Researcher: The target is a PadR-family DNA-binding transcriptional regulator from Halobacteria: MSEVFFNLTGFQRDLLYVIADLQQPSGQSVKDAYEISSNAEISDARLYPNLDTLVDEGLLEKGNLDRRTNFYSITERGVEALGTRRTWEDKLLQTEEDQNSIPVSNRS

The starting binder is an antibody Fv: VH: QVQLQQWGAGLLKPSETLSLTCAVYGGSLSNSLLSWIRQPPGKGLEWIGEIRSSGIINYNPSLKSRVTMSVDTSKNQFSLKVSSVTAADTAVYFCARQVIGEPYSIVWGKGTTVTVSS VL: QSVLTQPPSASGTPGQRVSISCSGSSSNIERTDVWWYQQLPGTAPKLLIFINSKRPSGVPDRFSGSKSGTSASLAISGLRSEDEADYYCAAREVGLGAWVFGTGTKVTVL

Here is the predicted structure of the unmutated complex.
Amino acid sequence: MSEVFFNLTGFQRDLLYVIADLQQPSGQSVKDAYEISSNAEISDARLYPNLDTLVDEGLLEKGNLDRRTNFYSITERGVEALGTRRTWEDKLLQTEEDQNSIPVSNRS
Amino acid sequence: QVQLQQWGAGLLKPSETLSLTCAVYGGSLSNSLLSWIRQPPGKGLEWIGEIRSSGIINYNPSLKSRVTMSVDTSKNQFSLKVSSVTAADTAVYFCARQVIGEPYSIVWGKGTTVTVSS
Amino acid sequence: QSVLTQPPSASGTPGQRVSISCSGSSSNIERTDVWWYQQLPGTAPKLLIFINSKRPSGVPDRFSGSKSGTSASLAISGLRSEDEADYYCAAREVGLGAWVFGTGTKVTVL
């Protein structure tokens, strides 16, 4: 049921957070924002296959305006995945809950 | 084809709660990104916040402590409340809606003038 | 919250090209996508440009957008009297989940 949430790589989870933050970014904006947030450079060859995997898993939607412009949006399933992971992390780290930004399972 | 109609009280006293409602016609609220933006007289646009039909709520950090947004899917409406208003909250308030994944589908309401008396 | 800086006004005669700058920072314009809105007098804003340079259906190709570094630009070629309006840029601020708008530019057709 929630196995996809634990089978994502850390990079794939980072991409979900970046896209949620940017709302509906272009692929280039995802790259640029990831690089500033992580203080690391990534290649297109790493980025786009991972975005496609997230789309195939139903965690992102991919929009297409023309041959060169793709943009990505986090899905309801993607929001649930991040929320489930955050709740699990908080439980293990025994941190106080602060779920105001990205809500967990009690949203419809 | 989608149109927004918005309403709410236009004249408030300091410390009251501003309450505005926006109804969506010609489309549903499912898979929607719903926003409020305001424009003080003679000034630019200020984003207040957004609520996704699927769960993410984001507010402007400078307003977060006073703002509540909500959705009533049965009425195809969404709402804004701003508590503890002051003269600085005087503005035209706009609602906006787009389909998630279709940024070009954004439409704005016509605006509601809200004046907070001194 | 930060703001994107635009010139307060720009003007031209019919047929001229007018450009509007939008200055931001490394945490917004440089790393995200820029949007432009047109606001005709007494009306709500309308989306004019999204994802830096793309036009929604129905927006004439005489409107064009670009970005470079921390700045973006909207150009109006073949200026017409109906282009007299306020123009706003907008971008996300990385890490805040928030939109930042430009200060606005009033375009006057002489």

How does it sit?

Modeller: Every structure and outcome here is computed, not measured. HC and LC mark the binder's heavy and light chains, each numbered sequentially. HC CDR3 meets target Gln24, while both chains surround target Gln23. LC CDR3 hydrogen-bonds to target Asp21, LC CDR1 to target Ser26 and Ser29, and LC CDR2 lies against the target strands bearing Leu65 and Phe71. This is our baseline until a better design replaces it.

Researcher: What would you expect HC p.Pro103Tyr to do to binding?

Modeller: Probably weaken it greatly. The proline rests against target Gln24 and Phe71, whereas the tyrosine design has no reliable placement. A compact, rigid ring may be needed to shape this loop.

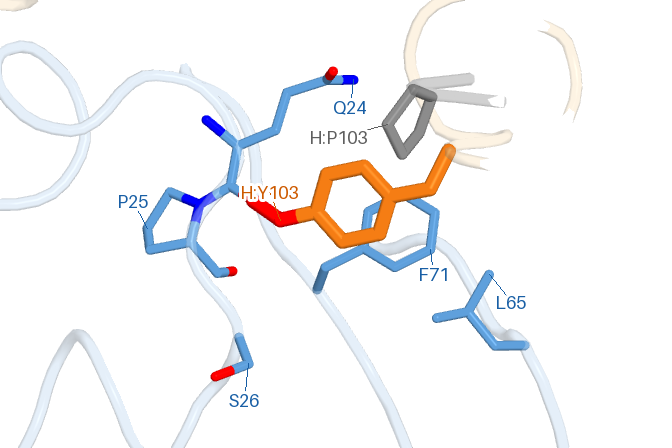
HC p.Pro103Tyr near target Gln24 and Phe71, with the old side chain gray, the new one orange and target residues blue. Here and below, any dashes link polar atoms that lie close in one sampled model; a bond that most other predictions lack is treated as absent in the text.

Researcher: After HC p.Ser54Thr with LC p.Arg92His, how well does it bind?

Modeller: Probably far less well. HC Ser54 touches target Glu76, while LC Arg92 hydrogen-bonds to the target's Asp21 backbone and lies along its Leu22 and Gln23. The new complex is uncertain. Histidine may lack arginine's reach, but either edit could be responsible.

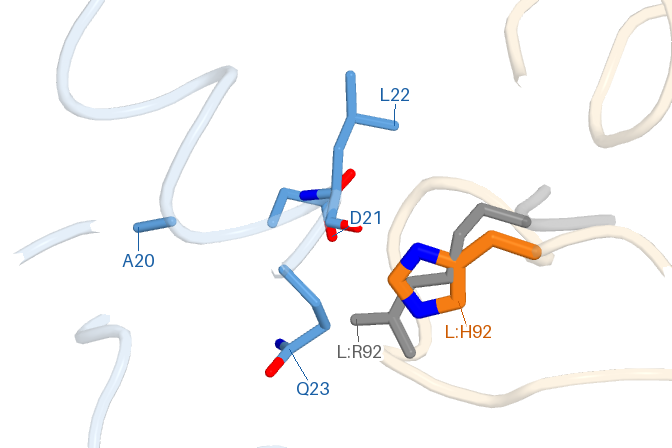
LC p.Arg92His near target Asp21, Leu22 and Gln23.

Researcher: Is LC p.Gly95Glu harmful or helpful?

Modeller: Very harmful, by prediction. The glycine's backbone hydrogen-bonds to target Asp21, and no dependable arrangement emerges with glutamate. It may strain the turn or repel that aspartate.

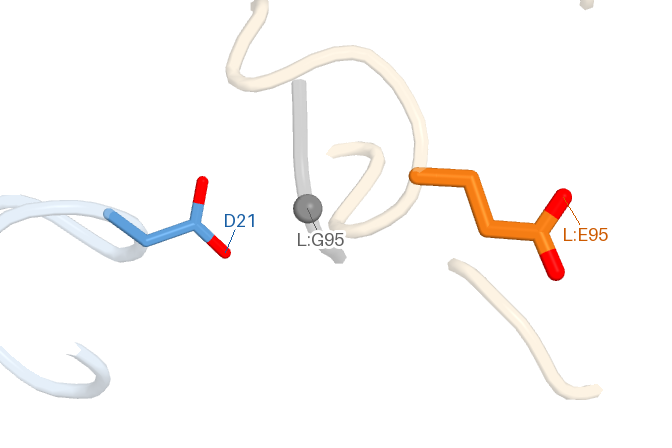
LC p.Gly95Glu laid onto the earlier design's pose, beside target Asp21.

Researcher: Would binding be better or worse after HC p.Ser54Arg with LC p.Asp33Thr?

Modeller: Much worse, as modelled. HC Ser54 meets target Glu76, and LC Asp33 hydrogen-bonds to target Ser26 and Ser29. The edited binder cannot be placed with confidence. Losing the carboxylate is a plausible cause, though the paired edits prevent assigning blame.

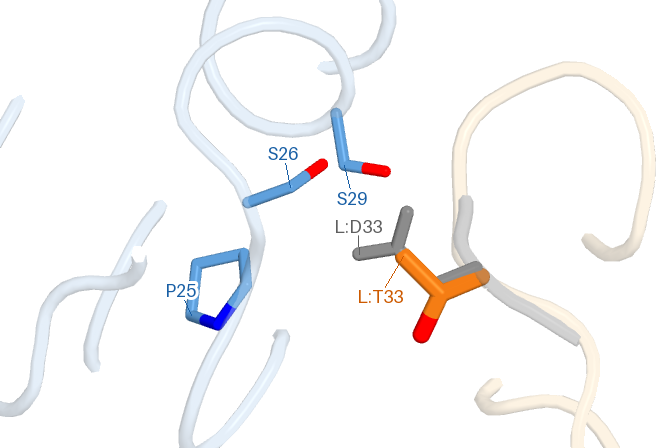
LC p.Asp33Thr laid onto the earlier design's pose, near target Ser26 and Ser29.

Researcher: What should HC p.Glu50Ser with LC p.Arg92Lys do to binding?

Modeller: Probably weaken it sharply. HC Glu50 hydrogen-bonds to target Gln23, which LC Arg92 also touches, and the new contacts are unresolved. Serine is shorter and lysine lacks arginine's flat guanidinium group, so either might disturb this cluster.

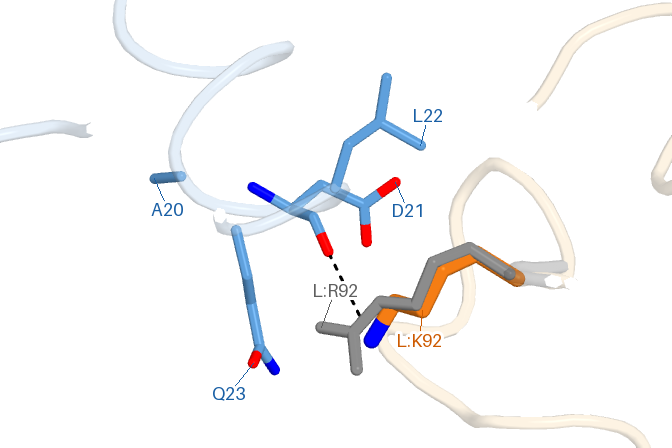
LC p.Arg92Lys near target Asp21, Leu22 and Gln23.

Researcher: How well does it bind after HC p.Ile57Leu?

Modeller: Probably much less well. Isoleucine only grazes target Asn100, and leucine holds no consistent contact. Elsewhere, LC Leu96 loses its backbone hydrogen bond to target Asp21, and HC Ser54 trades packing for a hydrogen bond with target Glu76. These shifts hardly explain so large a drop.

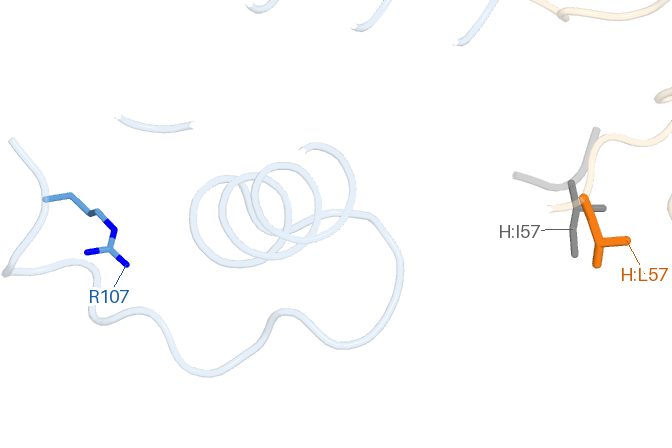
HC p.Ile57Leu with target Arg107.

Researcher: Does HC p.Pro103Ser help or harm?

Modeller: It is predicted to harm greatly. The ring that meets target Gln24 and Phe71 is gone, and no trustworthy fit remains. Since small and large replacements both fare poorly, proline's particular shape and rigidity seem to matter.

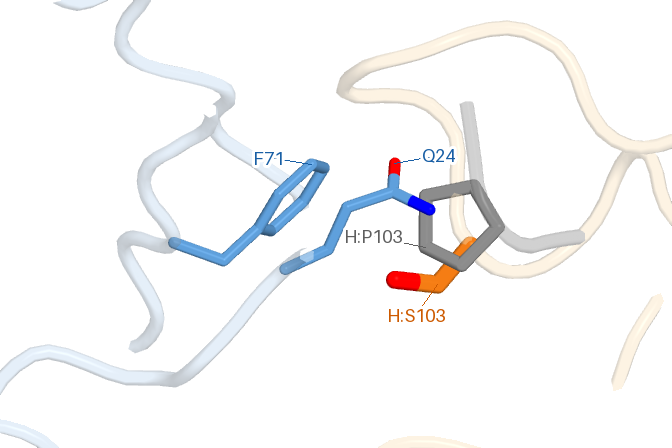
HC p.Pro103Ser laid onto the earlier design's pose, near target Gln24 and Phe71.

Researcher: Better or worse after HC p.Arg52Lys?

Modeller: Far worse, in the prediction. Arginine brushes target Gln23 and Ile74; lysine brushes target Ala20 and Ile74, and HC Ser54 gains a backbone hydrogen bond to target Arg107. Keeping the charge seems insufficient, but these contacts leave the loss unexplained.

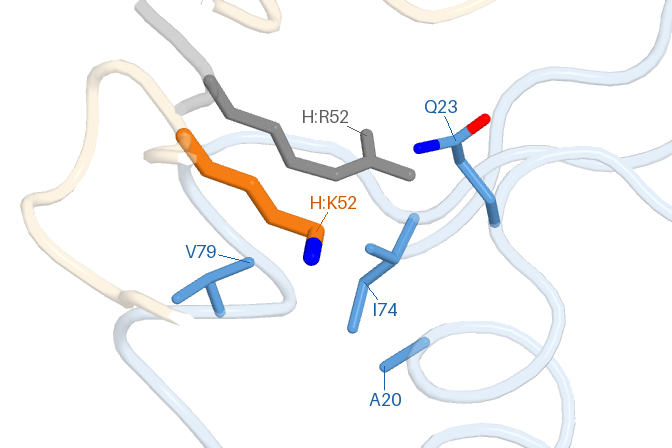
HC p.Arg52Lys near target Ala20, Gln23 and Ile74.

Researcher: What do you expect from LC p.Thr32Asn?

Modeller: Probably much weaker binding. Threonine lightly touches target Leu22 and Ser29, and the asparagine design has no convincing placement. Threonine's branched shape may help position neighbouring LC Asp33.

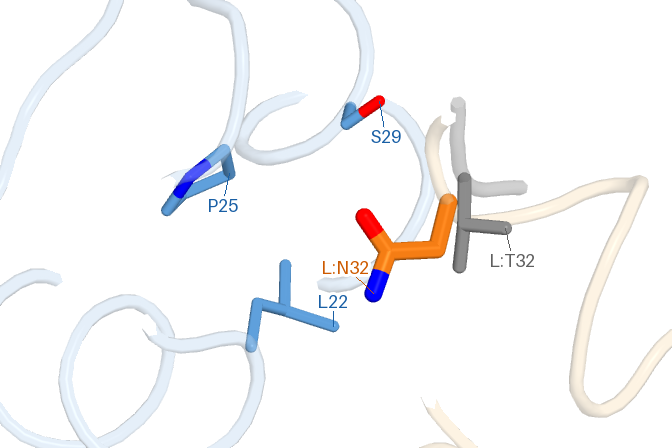
LC p.Thr32Asn near target Leu22, Pro25 and Ser29.

Researcher: After LC p.Val94Ile, how well does it bind?

Modeller: Probably better, and this becomes the baseline. Both side chains sit against target Ala33. Isoleucine's extra carbon may cover that nonpolar spot on the helix more fully.

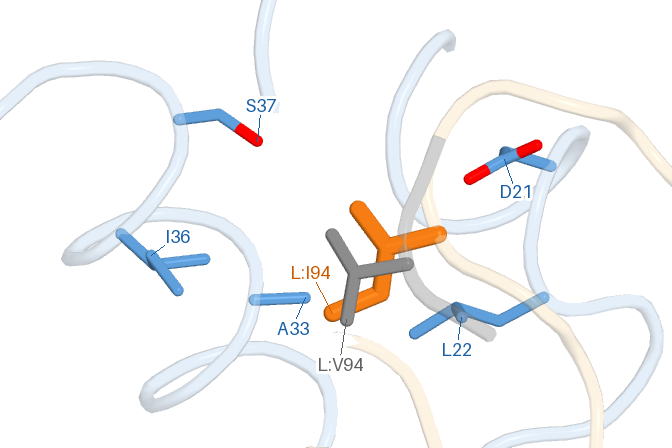
LC p.Val94Ile near target Ala33, Ile36 and Ser37.

Researcher: Is HC p.Arg52Gly harmful or helpful?

Modeller: Very harmful, as computed. In the current baseline, this arginine hydrogen-bonds to the target's Ile74 backbone, forms a salt bridge with its Glu76 and touches its Val79. Glycine merely skims target Gln23. Some packing appears elsewhere, but the losses include the hydrogen bond from LC Arg92 to target Asp21. Removing the side chain may leave a gap that unsettles the interface.

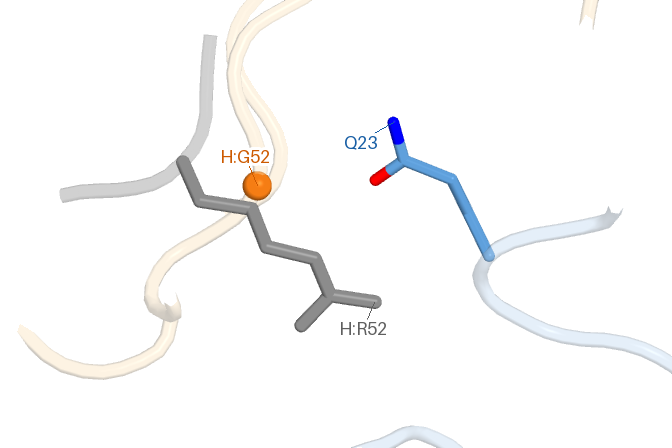
HC p.Arg52Gly near target Gln23, with the old binder laid onto the new pose.

Researcher: Would it bind better or worse after LC p.Lys54Thr?

Modeller: Better, by prediction, so the edit joins the baseline. Lysine touches target Leu65 and Thr69 and forms a salt bridge with target Asp66. Threonine keeps only the target Leu65 contact, and HC Gly101 loses its backbone hydrogen bond to target Gln24. The contacts do not explain the gain; perhaps the salt bridge fails to repay the cost of immobilising lysine.

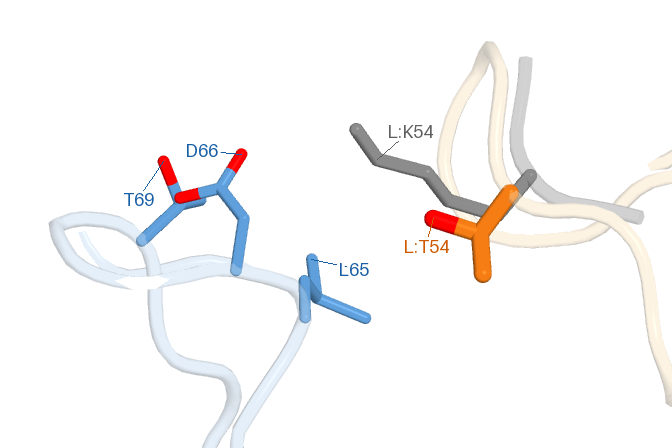
LC p.Lys54Thr near target Leu65, Asp66 and Thr69.

Researcher: What would LC p.Asp33Glu do to binding?

Modeller: Probably weaken it. Glutamate keeps the hydrogen bonds to target Ser26 and Ser29 and adds packing against target Pro25 and Ser26, while HC Ile100 reaches target Glu76. Despite those additions, the longer side chain may make the same bonds with more strain.

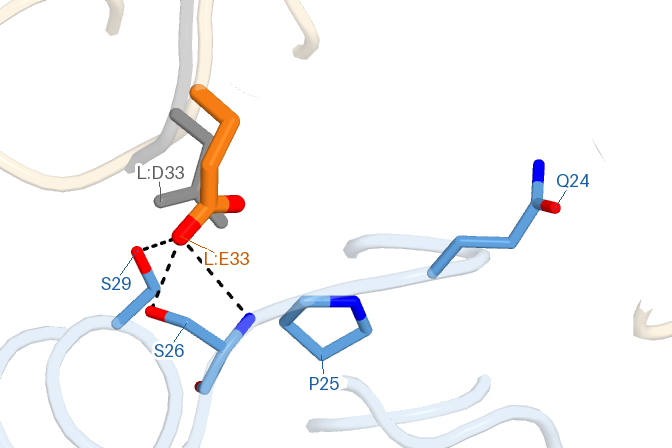
LC p.Asp33Glu near target Pro25, Ser26 and Ser29.

Researcher: How well does it bind after HC p.Ile57Val?

Modeller: Probably about as well, so the baseline stays. Isoleucine has no persistent target contact here, and valine just grazes target Val104 and Asn106, while HC Arg52 adds packing against target Glu76. Unlike leucine, valine keeps the branch next to the backbone, which may preserve the local shape.

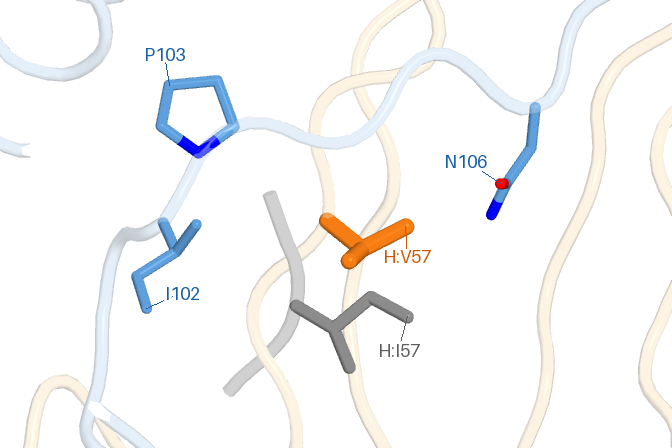
HC p.Ile57Val near target Ile102, Pro103 and Asn106.

Researcher: Is HC p.Arg52Leu harmful or helpful?

Modeller: Neither, as modelled, and the baseline keeps arginine. Leucine gives up the hydrogen bond and salt bridge but nestles against target Ile74 and Val79. Nonpolar packing seems able to compensate. Glycine cannot offer that, and flexible, charged lysine may offer it poorly, though its result comes from an earlier baseline.

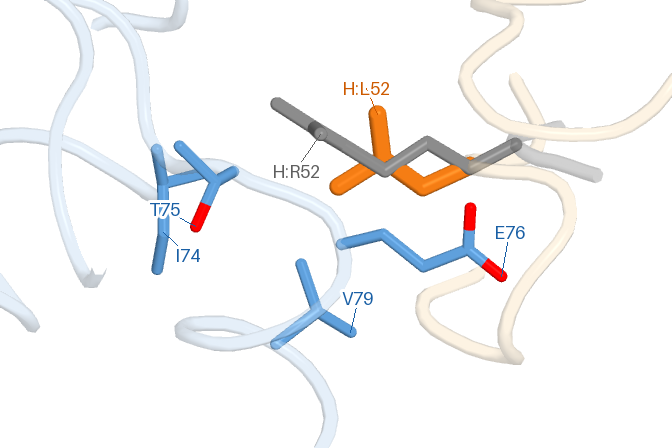
HC p.Arg52Leu near target Ile74, Glu76 and Val79.

Researcher: Better or worse after LC p.Asp33Ser?

Modeller: Much worse, I expect. Aspartate hydrogen-bonds to target Ser26 and Ser29, whereas the serine design finds no reliable fit. Serine may be too short to bridge them, and it lacks the carboxylate that glutamate retains.

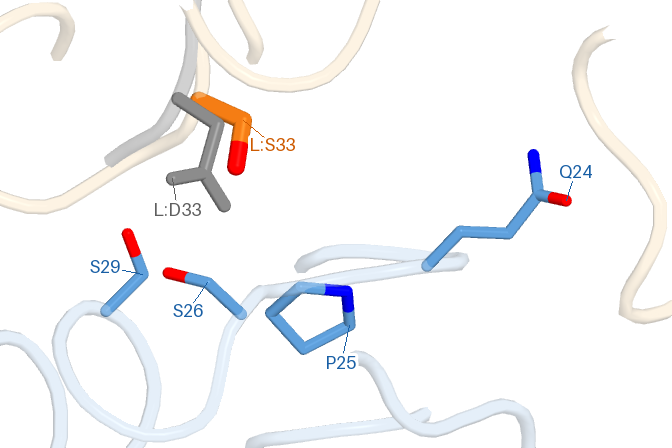
LC p.Asp33Ser laid onto the earlier design's pose, near target Ser26 and Ser29.

Researcher: What would you expect from HC p.Leu33Tyr with LC p.Thr54Tyr?

Modeller: Probably stronger binding, and both enter the baseline. HC Tyr33 rests against target Gln23, as leucine does. LC Tyr54 keeps the target Leu65 contact and adds packing and hydrogen bonds with target Asp66 and Thr69. HC Gly101 also regains its bond to target Gln24. A ring tipped with a hydroxyl plausibly suits the strands' mix of nonpolar and polar groups, but neither edit can be credited alone.

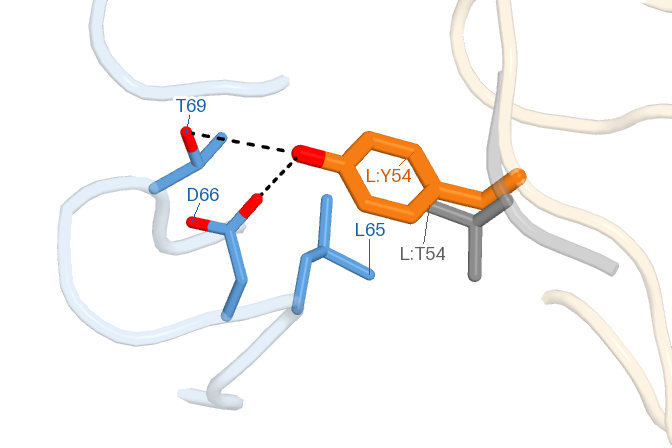
LC p.Thr54Tyr near target Leu65, Asp66 and Thr69.

Researcher: Which design is best overall?

Modeller: The one carrying HC p.Leu33Tyr, LC p.Lys54Tyr and LC p.Val94Ile relative to the start. It is predicted to bind far better than the starting design, with a confidently modelled interface.

Its sequence is: VH: QVQLQQWGAGLLKPSETLSLTCAVYGGSLSNSYLSWIRQPPGKGLEWIGEIRSSGIINYNPSLKSRVTMSVDTSKNQFSLKVSSVTAADTAVYFCARQVIGEPYSIVWGKGTTVTVSS VL: QSVLTQPPSASGTPGQRVSISCSGSSSNIERTDVWWYQQLPGTAPKLLIFINSYRPSGVPDRFSGSKSGTSASLAISGLRSEDEADYYCAAREIGLGAWVFGTGTKVTVL

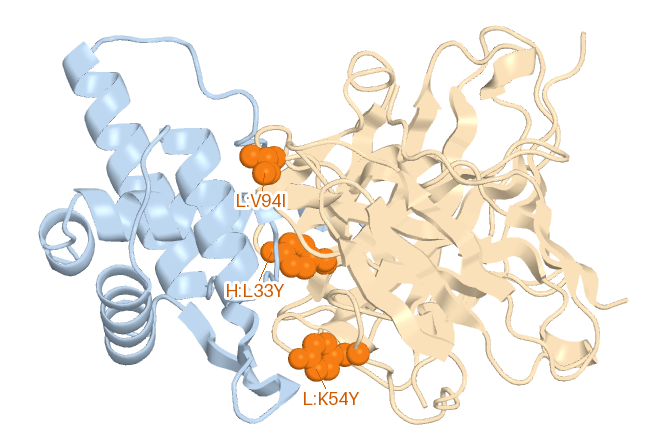
The whole final complex, with the target pale blue, the binder pale orange and side chains that differ from the start as orange spheres.

Researcher: What does this target want from a binder?

Modeller: The predictions favor a closely fitted hydrogen-bond network from target Asp21 to Ser29. That means a short carboxylate at LC Asp33, a rigid ring at HC Pro103, an unencumbered backbone at LC Gly95 and a small branched residue at LC Thr32. They also favor keeping HC Glu50 and LC Arg92, though that evidence comes from paired edits.

Around this core, they favor LC Ile94 against target Ala33, arginine or leucine at HC position 52 beside target Ile74 and Val79, and isoleucine or valine at HC position 57. At LC position 54, facing the target's strands, neutral threonine outranks lysine, and tyrosine does better still when paired with HC Tyr33.

They disfavor lengthening or shortening LC Asp33, replacing HC Pro103, putting glutamate at LC position 95 beside target Asp21, and using glycine or lysine at HC position 52. Even mild-looking swaps, such as HC p.Ile57Leu and LC p.Thr32Asn, carry large predicted costs.